# Antibody Fv designs against a Myxococcus DsbA family protein

A strand leucine, touched by both chains of the starting antibody, marked the site on this target, a DsbA family protein from Myxococcus. A tryptophan lay beside it and several arginines nearby. All structures and binding effects described here were computed, and none were measured.

Target sequence: MSPRTKRYTRKDLRLEWRPLDWDPEGASRCAECGPRHTLYVDPPARRSDLWRWGLHDGVPSQGGRGWLVTSGFMAEAGTLLQAQGMAEEAVRTLAEGLLAALNGGAR

Starting design: VH: QVQLVQSGSELKKPGASVKVSCKASEYIRYHFEINWVKQAPGQGFEWMGWIDFHYGNLTYAQGFTGRFVFSLDTSVSTAYLQISSLKAEDTATYYCANQEFDELDYWGQGTTVTVSS VL: DVVMTQTPPSLPVNPGEPASISCRSSQSDPLLLLLADYHWYLQKPGQSPQLLIYKVSNRLSGVPDRFSGSGSGTDFTLKISWVEAEDVGVYFCSQYLMGRVTFGGGTKLEIK

Structure prediction before any mutation:
């Protein structure tokens, strides 16, 4: 009898999103993802009509966002919930890519 | 829309110091990084590093870890670049530029520092 | 210690003709290349630089569609399908990677 394979969906990767501590009335949201990184979504601004997401090397308790690891935009205009979902998917995809690279050749 | 206004150009002698200011036109409500960029006459750009506009966390590029100091006065929404022990090779236009993500969206007008004997 | 090699350093062109500018990153680590972002700037005569294209191929609002960016891995290209007099200036590529910015050496676009 083979052991059951645990199956995950994108909805299994849910982060706890909250307003920014230093701008609680703003539209931006953040979600800590691990002990060192925080994911941000920012509303359309500047010269873009699209929500932005960014993964930062830092946690809010240390003050500020820390330096940006990677980022992206929604493919088209959308909602905050859609931006949060895209950010979560991007982090999952990055983690899977890094893990695959490590398993393929890293010590 | 944020604008970055820099202090006026300066003529200095070798061994002197200079402090360039970069003032944001309005209070910044969200995370905002000021990058400093050097452009020697007729040359391209050298990234000097950045400072977090709200908290003062910073990074210096290699080659800019000695005589160069970034600082802030948040009460007037102003970042500073101080260069000590000026050398002829410091003759350049210095830009501040904001970085909200990884691109440099808005640039100050530049401050030309001329170091001559 | 990344180097961005930009070619050509000077690009004289007749109005109405195409132009092409290349950048190459010295970064070879495939994990770090997943994180790198590449941008293009224009510095018109007597002006501050302005962002034209971010993340390889995305034009900022207000940038004419005759400007296009492309590339992958370590090789990136900015193309102008028809050069106009207002396009004169120095073009720079940049890489953002791990909190650090590296600029290419620049390409001076001139009208012949």
């Amino acid at each position: 009898m083979s052991p059951r394979t645990k199956r995950y969906t994108r909805k299994d990767l849910r982060l706890e999103w909250r307003p920014l501590d230093w701008d609680p009335e703003g539209a931006s949201r953040c979600a800590e993802c691990g002990p060192r990184h925080t994911l941000y979504v920012d509303p359309p601004a500047r010269r873009s009509d699209l929500w932005r997401w960014g993964l930062h090397d830092g946690v809010p308790s240390q003050g500020g966002r820390g330096w940006l690891v990677t980022s992206g935009f929604m493919a088209e205009a959308g909602t905050l919930l859609q931006a949060q979902g895209m950010a979560e998917e991007a982090v999952r995809t990055l983690a899977e890519g890094l893990l695959a690279a490590l398993n393929g050749g890293a010590r | 829309q944020v604008q970055l206004v820099q202090s006026g150009s300066e003529l200095k002698k070798p061994g002197a110091s200079v402090k360039v200011s970069c003032k944001a036109s309005e209070y910044i409500r969200y995370h905002f990084e000021i990058n400093w960029v050097k452009q020697a006459p007729g040359q391209g750009f050298e990234w000097m590093g950045w400072i977090d506009f709200h908290y003062g966390n910073l990074t210096y590029a290699q080659g800019f870890t000695g005589r160069f100091v970034f600082s802030l006065d948040t009460s007037v929404s102003t970042a500073y670049l101080q260069i000590s022990s000026l050398k002829a090779e410091d003759t350049a236009t210095y830009y501040c530029a904001n970085q909200e993500f990884d691109e440099l969206d808005y640039w100050g007008q530049g401050t030309t520092v001329t170091v001559s004997s | 210690d990344v180097v961005m090699t930009q070619t050509p350093p000077s690009l004289p062109v007749n109005p109405g003709e195409p132009a092409s500018i290349s950048c190459r990153s010295s970064q070879s680590d495939p994990l770090l290349l997943l994180l790198a972002d590449y941008h293009w700037y224009l510095q018109k005569p007597g002006q501050s630089p302005q962002l034209l294209i971010y993340k390889v191929s995305n034009r900022l609002s207000g940038v004419p569609d005759r400007f296009s960016g492309s590339g992958s891995g370590t090789d990136f290209t900015l193309k102008i399908s028809w050069v106009e007099a207002e396009d004169v200036g120095v073009y720079f590529c940049s890489q953002y990677l791990m909190g650090r910015v590296t600029f290419g050496g620049g390409t001076k676009l001139e009208i012949k």

Numbering ran sequentially along each chain. Binder residues are labelled heavy or light, and unlabelled residues belong to the target.

Mutant 1. The light chain took L to I at position 35, Y to V at position 96 and M to F at position 98. The leucine had touched V69 and L94, the tyrosine had hydrogen-bonded to the L68 backbone, and the methionine had rested on W67. With these edits, the binder was predicted to bind far less avidly than the starting design. No reliable pose emerged. Valine could not supply the tyrosine's hydrogen bond, one possible cause.

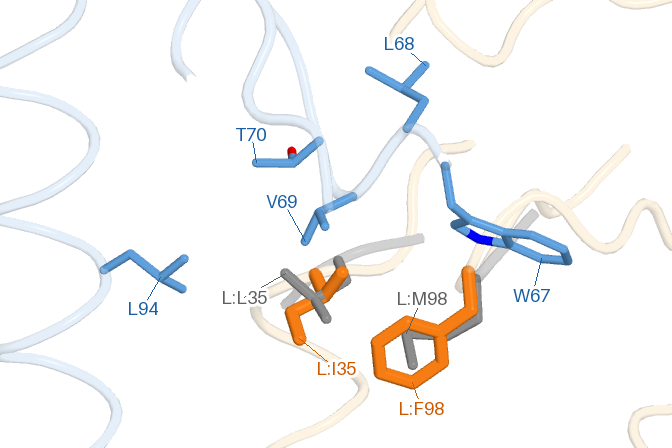
Light L to I at position 35 and M to F at position 98 near W67, V69 and L94, with old side chains gray, new ones orange and target residues blue. These views use one predicted model apiece and draw its polar contacts as dashes; the text follows the consensus of the predictions, so the two can differ.

Mutant 2. The edits were heavy Y to E at position 30, which had grazed W22 and R65, and light Y to R at position 54, a framework ring against F73. The computed outcome against the starting design was strongly negative for binding. The placement became uncertain, perhaps because light R54 traded aromatic packing for positive charge beside an arginine-rich site.

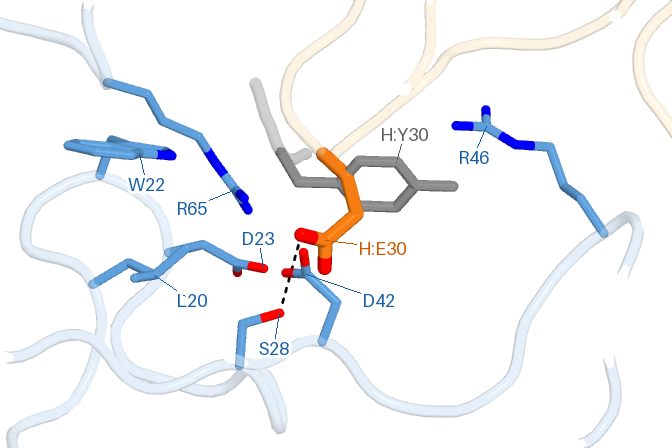
Heavy Y to E at position 30, near W22, D23 and R65.

Mutant 3. Heavy Y to F at position 55 came with light G to F at position 99. The tyrosine had lain against G63 and G64, while the glycine had brushed W67 and L68. Following these edits, modelled binding was much weaker. No dependable complex was found, so the lost hydroxyl and the added bulk both remained suspects.

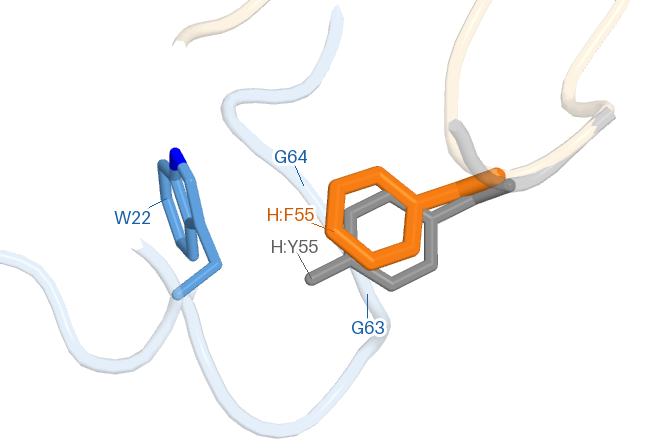
Heavy Y to F at position 55, near W22, G63 and G64.

Mutant 4. The edits were heavy F to W at position 101, in CDR-H3, and light L to V at position 31, in CDR-L1. The phenylalanine had contacted R52, L68 and S71, and the leucine L98 and A101. The binder was expected to bind more avidly, and both edits were kept. Heavy W101 additionally reached D42, W53 and G54, suggesting that the larger indole covered the strands more fully. Light V31 met A101 and L102.

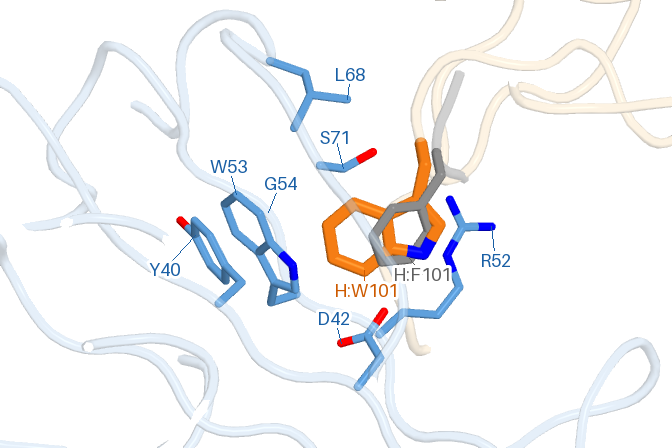
Heavy F to W at position 101, among D42, R52, W53, G54, L68 and S71.

Mutant 5. Heavy CDR-H2 took W to Y at position 50 and H to Y at position 54. The tryptophan had packed against W67, and the histidine had touched and hydrogen-bonded to W22. Against the best design so far, the computed outcome was sharply negative. No trustworthy pose remained, possibly because tyrosine fitted poorly against one or both target tryptophans.

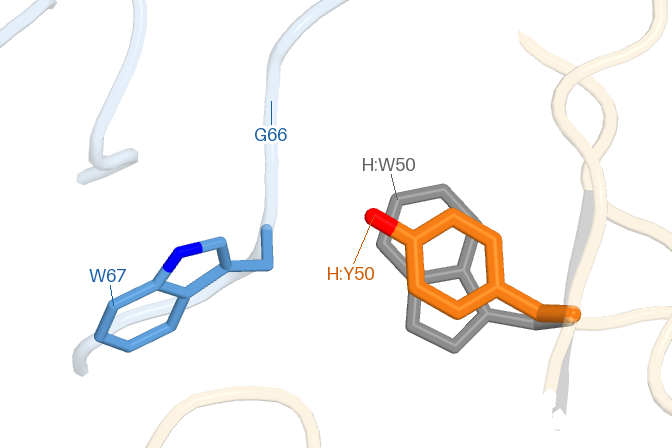
Heavy W to Y at position 50, beside G66 and W67.

Mutant 6. The heavy edits were Y to T at position 30, H to M at position 31 and W to F at position 101. The tyrosine had contacted W22 and P43, the histidine had hydrogen-bonded to D42 and R65, and the tryptophan had spanned the strands. Predicted binding was weaker. Heavy T30 held no steady contact, heavy M31 only packed against G64 and R65, and heavy F101 missed W53, G54 and S71. This supported the larger ring without isolating it.

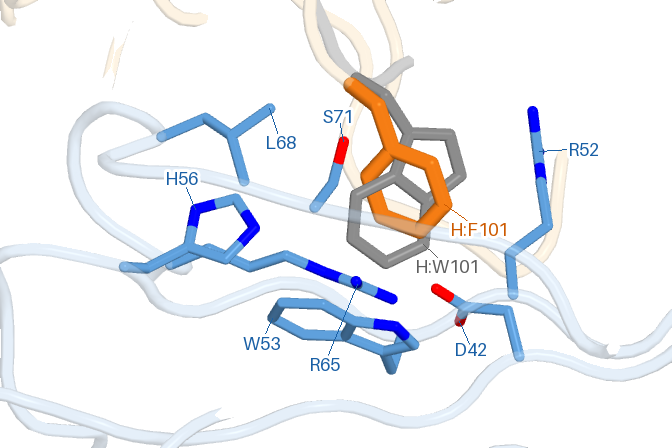
Heavy W to F at position 101, near R52, W53, L68 and S71.

Mutant 7. Heavy F to K at position 32 was paired with heavy L to T at position 58. The phenylalanine had skimmed R65, and the leucine had no regular partner. The model indicated more avid binding, and both edits were carried forward. The new residues engaged the target just as little, so contacts did not explain the gain.

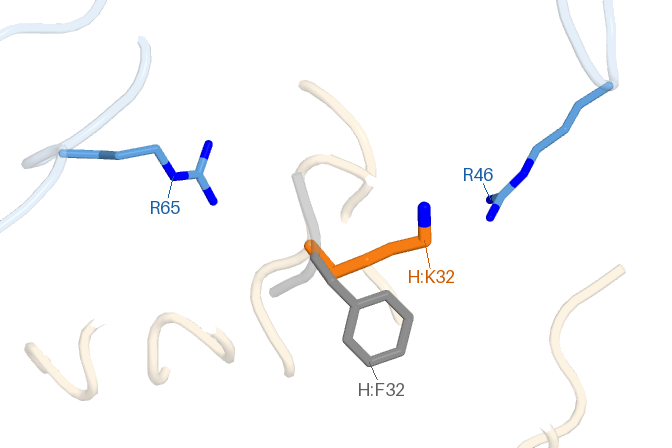
Heavy F to K at position 32, near R46 and R65.

Mutant 8. The heavy edits were H to A at position 31 and Y to L at position 55. The histidine had hydrogen-bonded to D42 and R65. The tyrosine had hydrogen-bonded to D21 and touched W22, P60, G64 and R65. The computed outcome was negative for binding. Heavy A31 fell out of contact, heavy L55 shifted to Q62, G63 and G64, and salt bridges to R65 disappeared. The polar network around this loop had probably loosened.

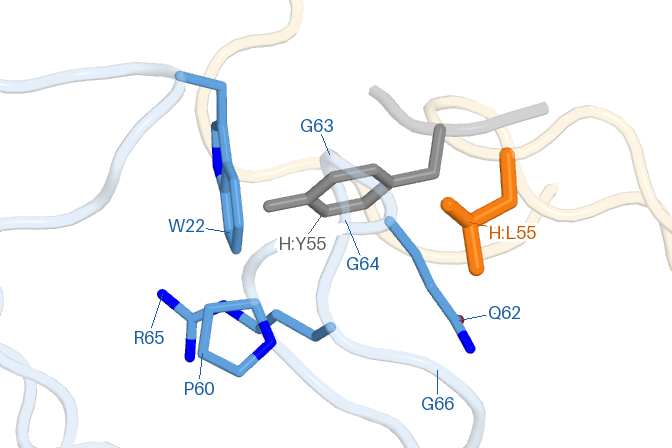
Heavy Y to L at position 55, near W22 and the loop from P60 to G66.

Mutant 9. Heavy CDR-H1 took I to T at position 28, which had no steady contact, and E to Y at position 33, which had formed a salt bridge with R65. The binder was predicted to bind more strongly, and both edits stayed. Heavy Y33 packed against H56 and R65 and hydrogen-bonded to H56 and the G66 backbone. Heavy T28 remained unengaged, making the ring the likelier contributor.

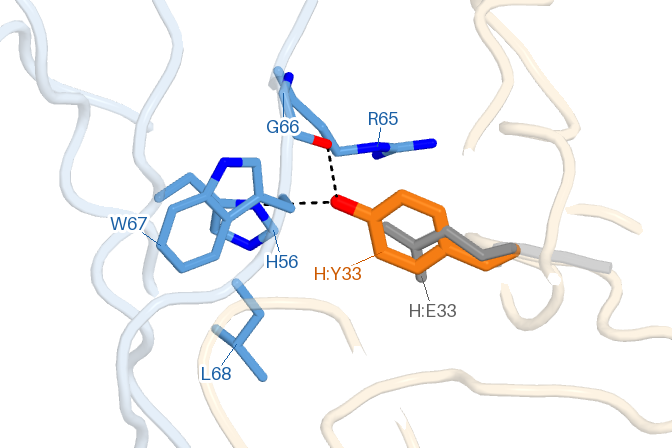
Heavy E to Y at position 33, beside H56, R65 and G66.

Mutant 10. The edits were heavy E to D at position 103, which had bridged R47 and R52, and light M to R at position 98, which had leaned on W67. Binding was expected to stay much as before, and neither edit was adopted. The shorter acid reached only R47, while light R98 still lay against W67, presumably because its long side chain could stand in for methionine.

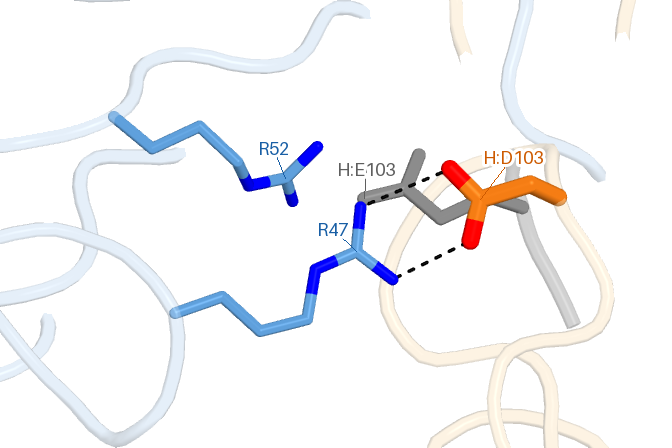
Heavy E to D at position 103, with R47 and R52.

Mutant 11. The heavy chain took R to G at position 29, which had touched W22 and P43, and Y to F at position 33, the hydrogen-bonding partner of H56 and G66. The computed outcome was flat, so the best design so far stood. Heavy G29 only grazed W22. Heavy F33 lost the hydrogen bonds but still covered H56 and R65, suggesting that the ring mattered more than its hydroxyl.

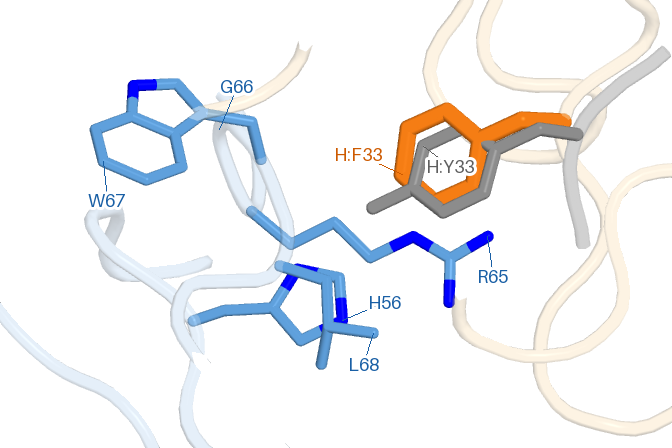
Heavy Y to F at position 33, beside H56, R65 and G66.

Mutant 12. The edits were heavy E to D at position 100, light D to N at position 29 and light R to S at position 100. The glutamate had bridged R46 and R47 but sat near the like-charged D42. Neither light residue had a steady partner. Modelled binding was stronger, and all three were retained. Heavy D100 bridged R47 alone and avoided D42, which may have eased repulsion. The light replacements stayed out of contact but could not be excluded as causes.

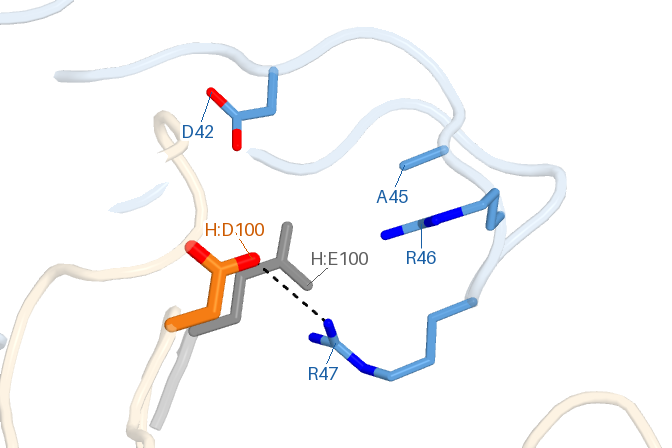
Heavy E to D at position 100, near D42, R46 and R47.

Mutant 13. The heavy edits were H to F at position 31 and F to V at position 53, both then only brushing R65. The binder was predicted to bind about as avidly as before, and the pair was left out. Heavy F31 still grazed R65 and heavy V53 lost touch, consistent with both positions now being peripheral.

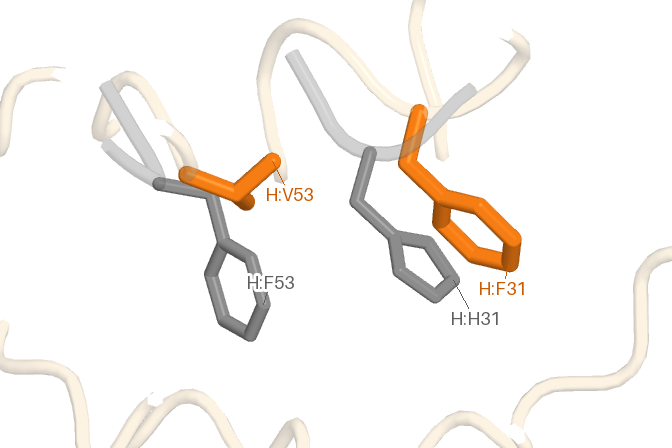
Heavy H to F at position 31 and F to V at position 53, with no target residue close enough to draw.

Mutant 14. Heavy D to N at position 105 came with light Y to L at position 96. The aspartate had paired with R47, and the tyrosine had packed on L68 and hydrogen-bonded to its backbone. The computed outcome was negative. Both replacements scarcely reached those partners, and heavy D100 also lost its bridge to R47. The missing charge, the missing phenol or both were probably responsible.

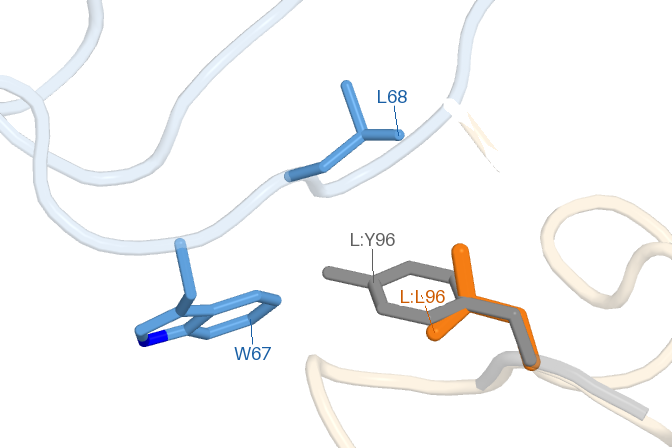
Light Y to L at position 96, beside W67 and L68.

Mutant 15. The edits were heavy Y to F at position 27, which had skimmed W22, and light G to Y at position 99, marginally in touch with W67 and L68. Predicted binding was weaker. Heavy F27 had no steady partner. Light Y99 hydrogen-bonded to D57 and contacted W67, L68 and V69, but light M98 left W67 and heavy Y33 stopped packing on H56. The ring may have crowded its neighbours, which would also fit mutant 3.

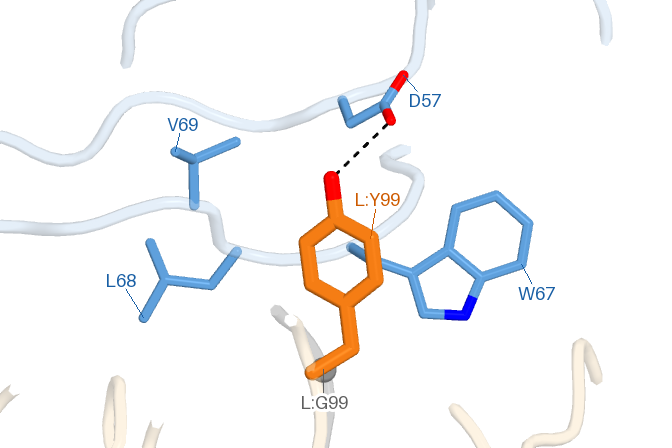
Light G to Y at position 99, near D57, W67, L68 and V69.

Mutant 16. The heavy edits were H to F at position 31, which had grazed R65, and N to E at position 57, which had no regular contact. Binding was expected to remain about the same, and neither was kept. Heavy F31 was unengaged, while heavy E57 touched G64 and hydrogen-bonded to the R65 and G66 backbone. The cost of desolvating the acid may have offset these bonds.

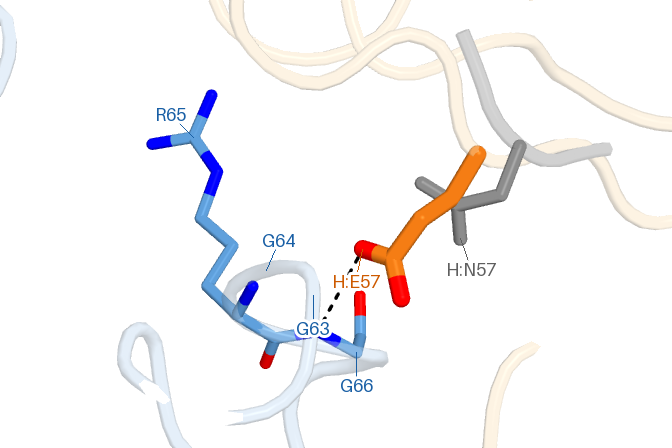
Heavy N to E at position 57, beside G64, R65 and G66.

The best design overall was mutant 12, which included the edits of mutants 4, 7 and 9. It had a confidently modelled interface and was predicted to bind far better than the start.

Final design: VH: QVQLVQSGSELKKPGASVKVSCKASEYTRYHKYINWVKQAPGQGFEWMGWIDFHYGNTTYAQGFTGRFVFSLDTSVSTAYLQISSLKAEDTATYYCANQDWDELDYWGQGTTVTVSS VL: DVVMTQTPPSLPVNPGEPASISCRSSQSNPVLLLLADYHWYLQKPGQSPQLLIYKVSNRLSGVPDRFSGSGSGTDFTLKISWVEAEDVGVYFCSQYLMGSVTFGGGTKLEIK

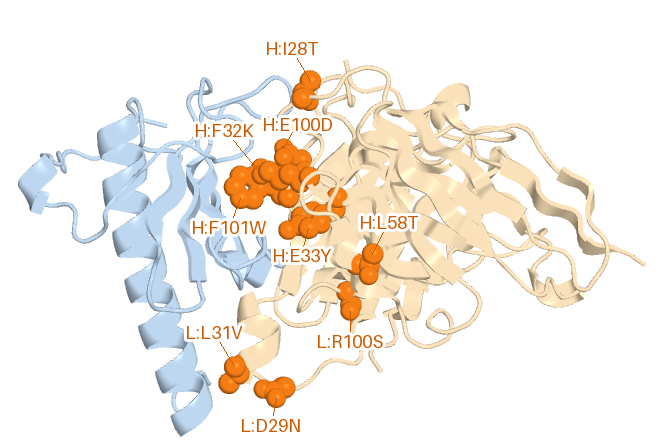
The whole final complex, with the target pale blue, the binder pale orange and side chains that differ from the start as orange spheres.

The predictions favored aromatic side chains at the core, although no edit was tested alone. These were tryptophan at heavy 101 across R52 to G54 and L68, tyrosine or phenylalanine at heavy 33 against H56 and R65, and tyrosine at light 96 for the L68 backbone. Heavy W50 against W67, heavy H54 and Y55 against W22, and light Y54 against F73 appeared worth preserving.

Around that core, the models favored acids facing the arginines: heavy 100, 103 and 105 at R47, with the shorter aspartate at heavy 100, and heavy 52 at R65. Aliphatic residues at light 31, 34 and 35 covered the helix and nearby strand, and light 98 accepted methionine or arginine against W67. The predictions argued against a bulky ring at light 99, a smaller ring at heavy 101, loss of the charge at heavy 105, and replacement of the tyrosines at heavy 30 and 55 or light 54 and 96.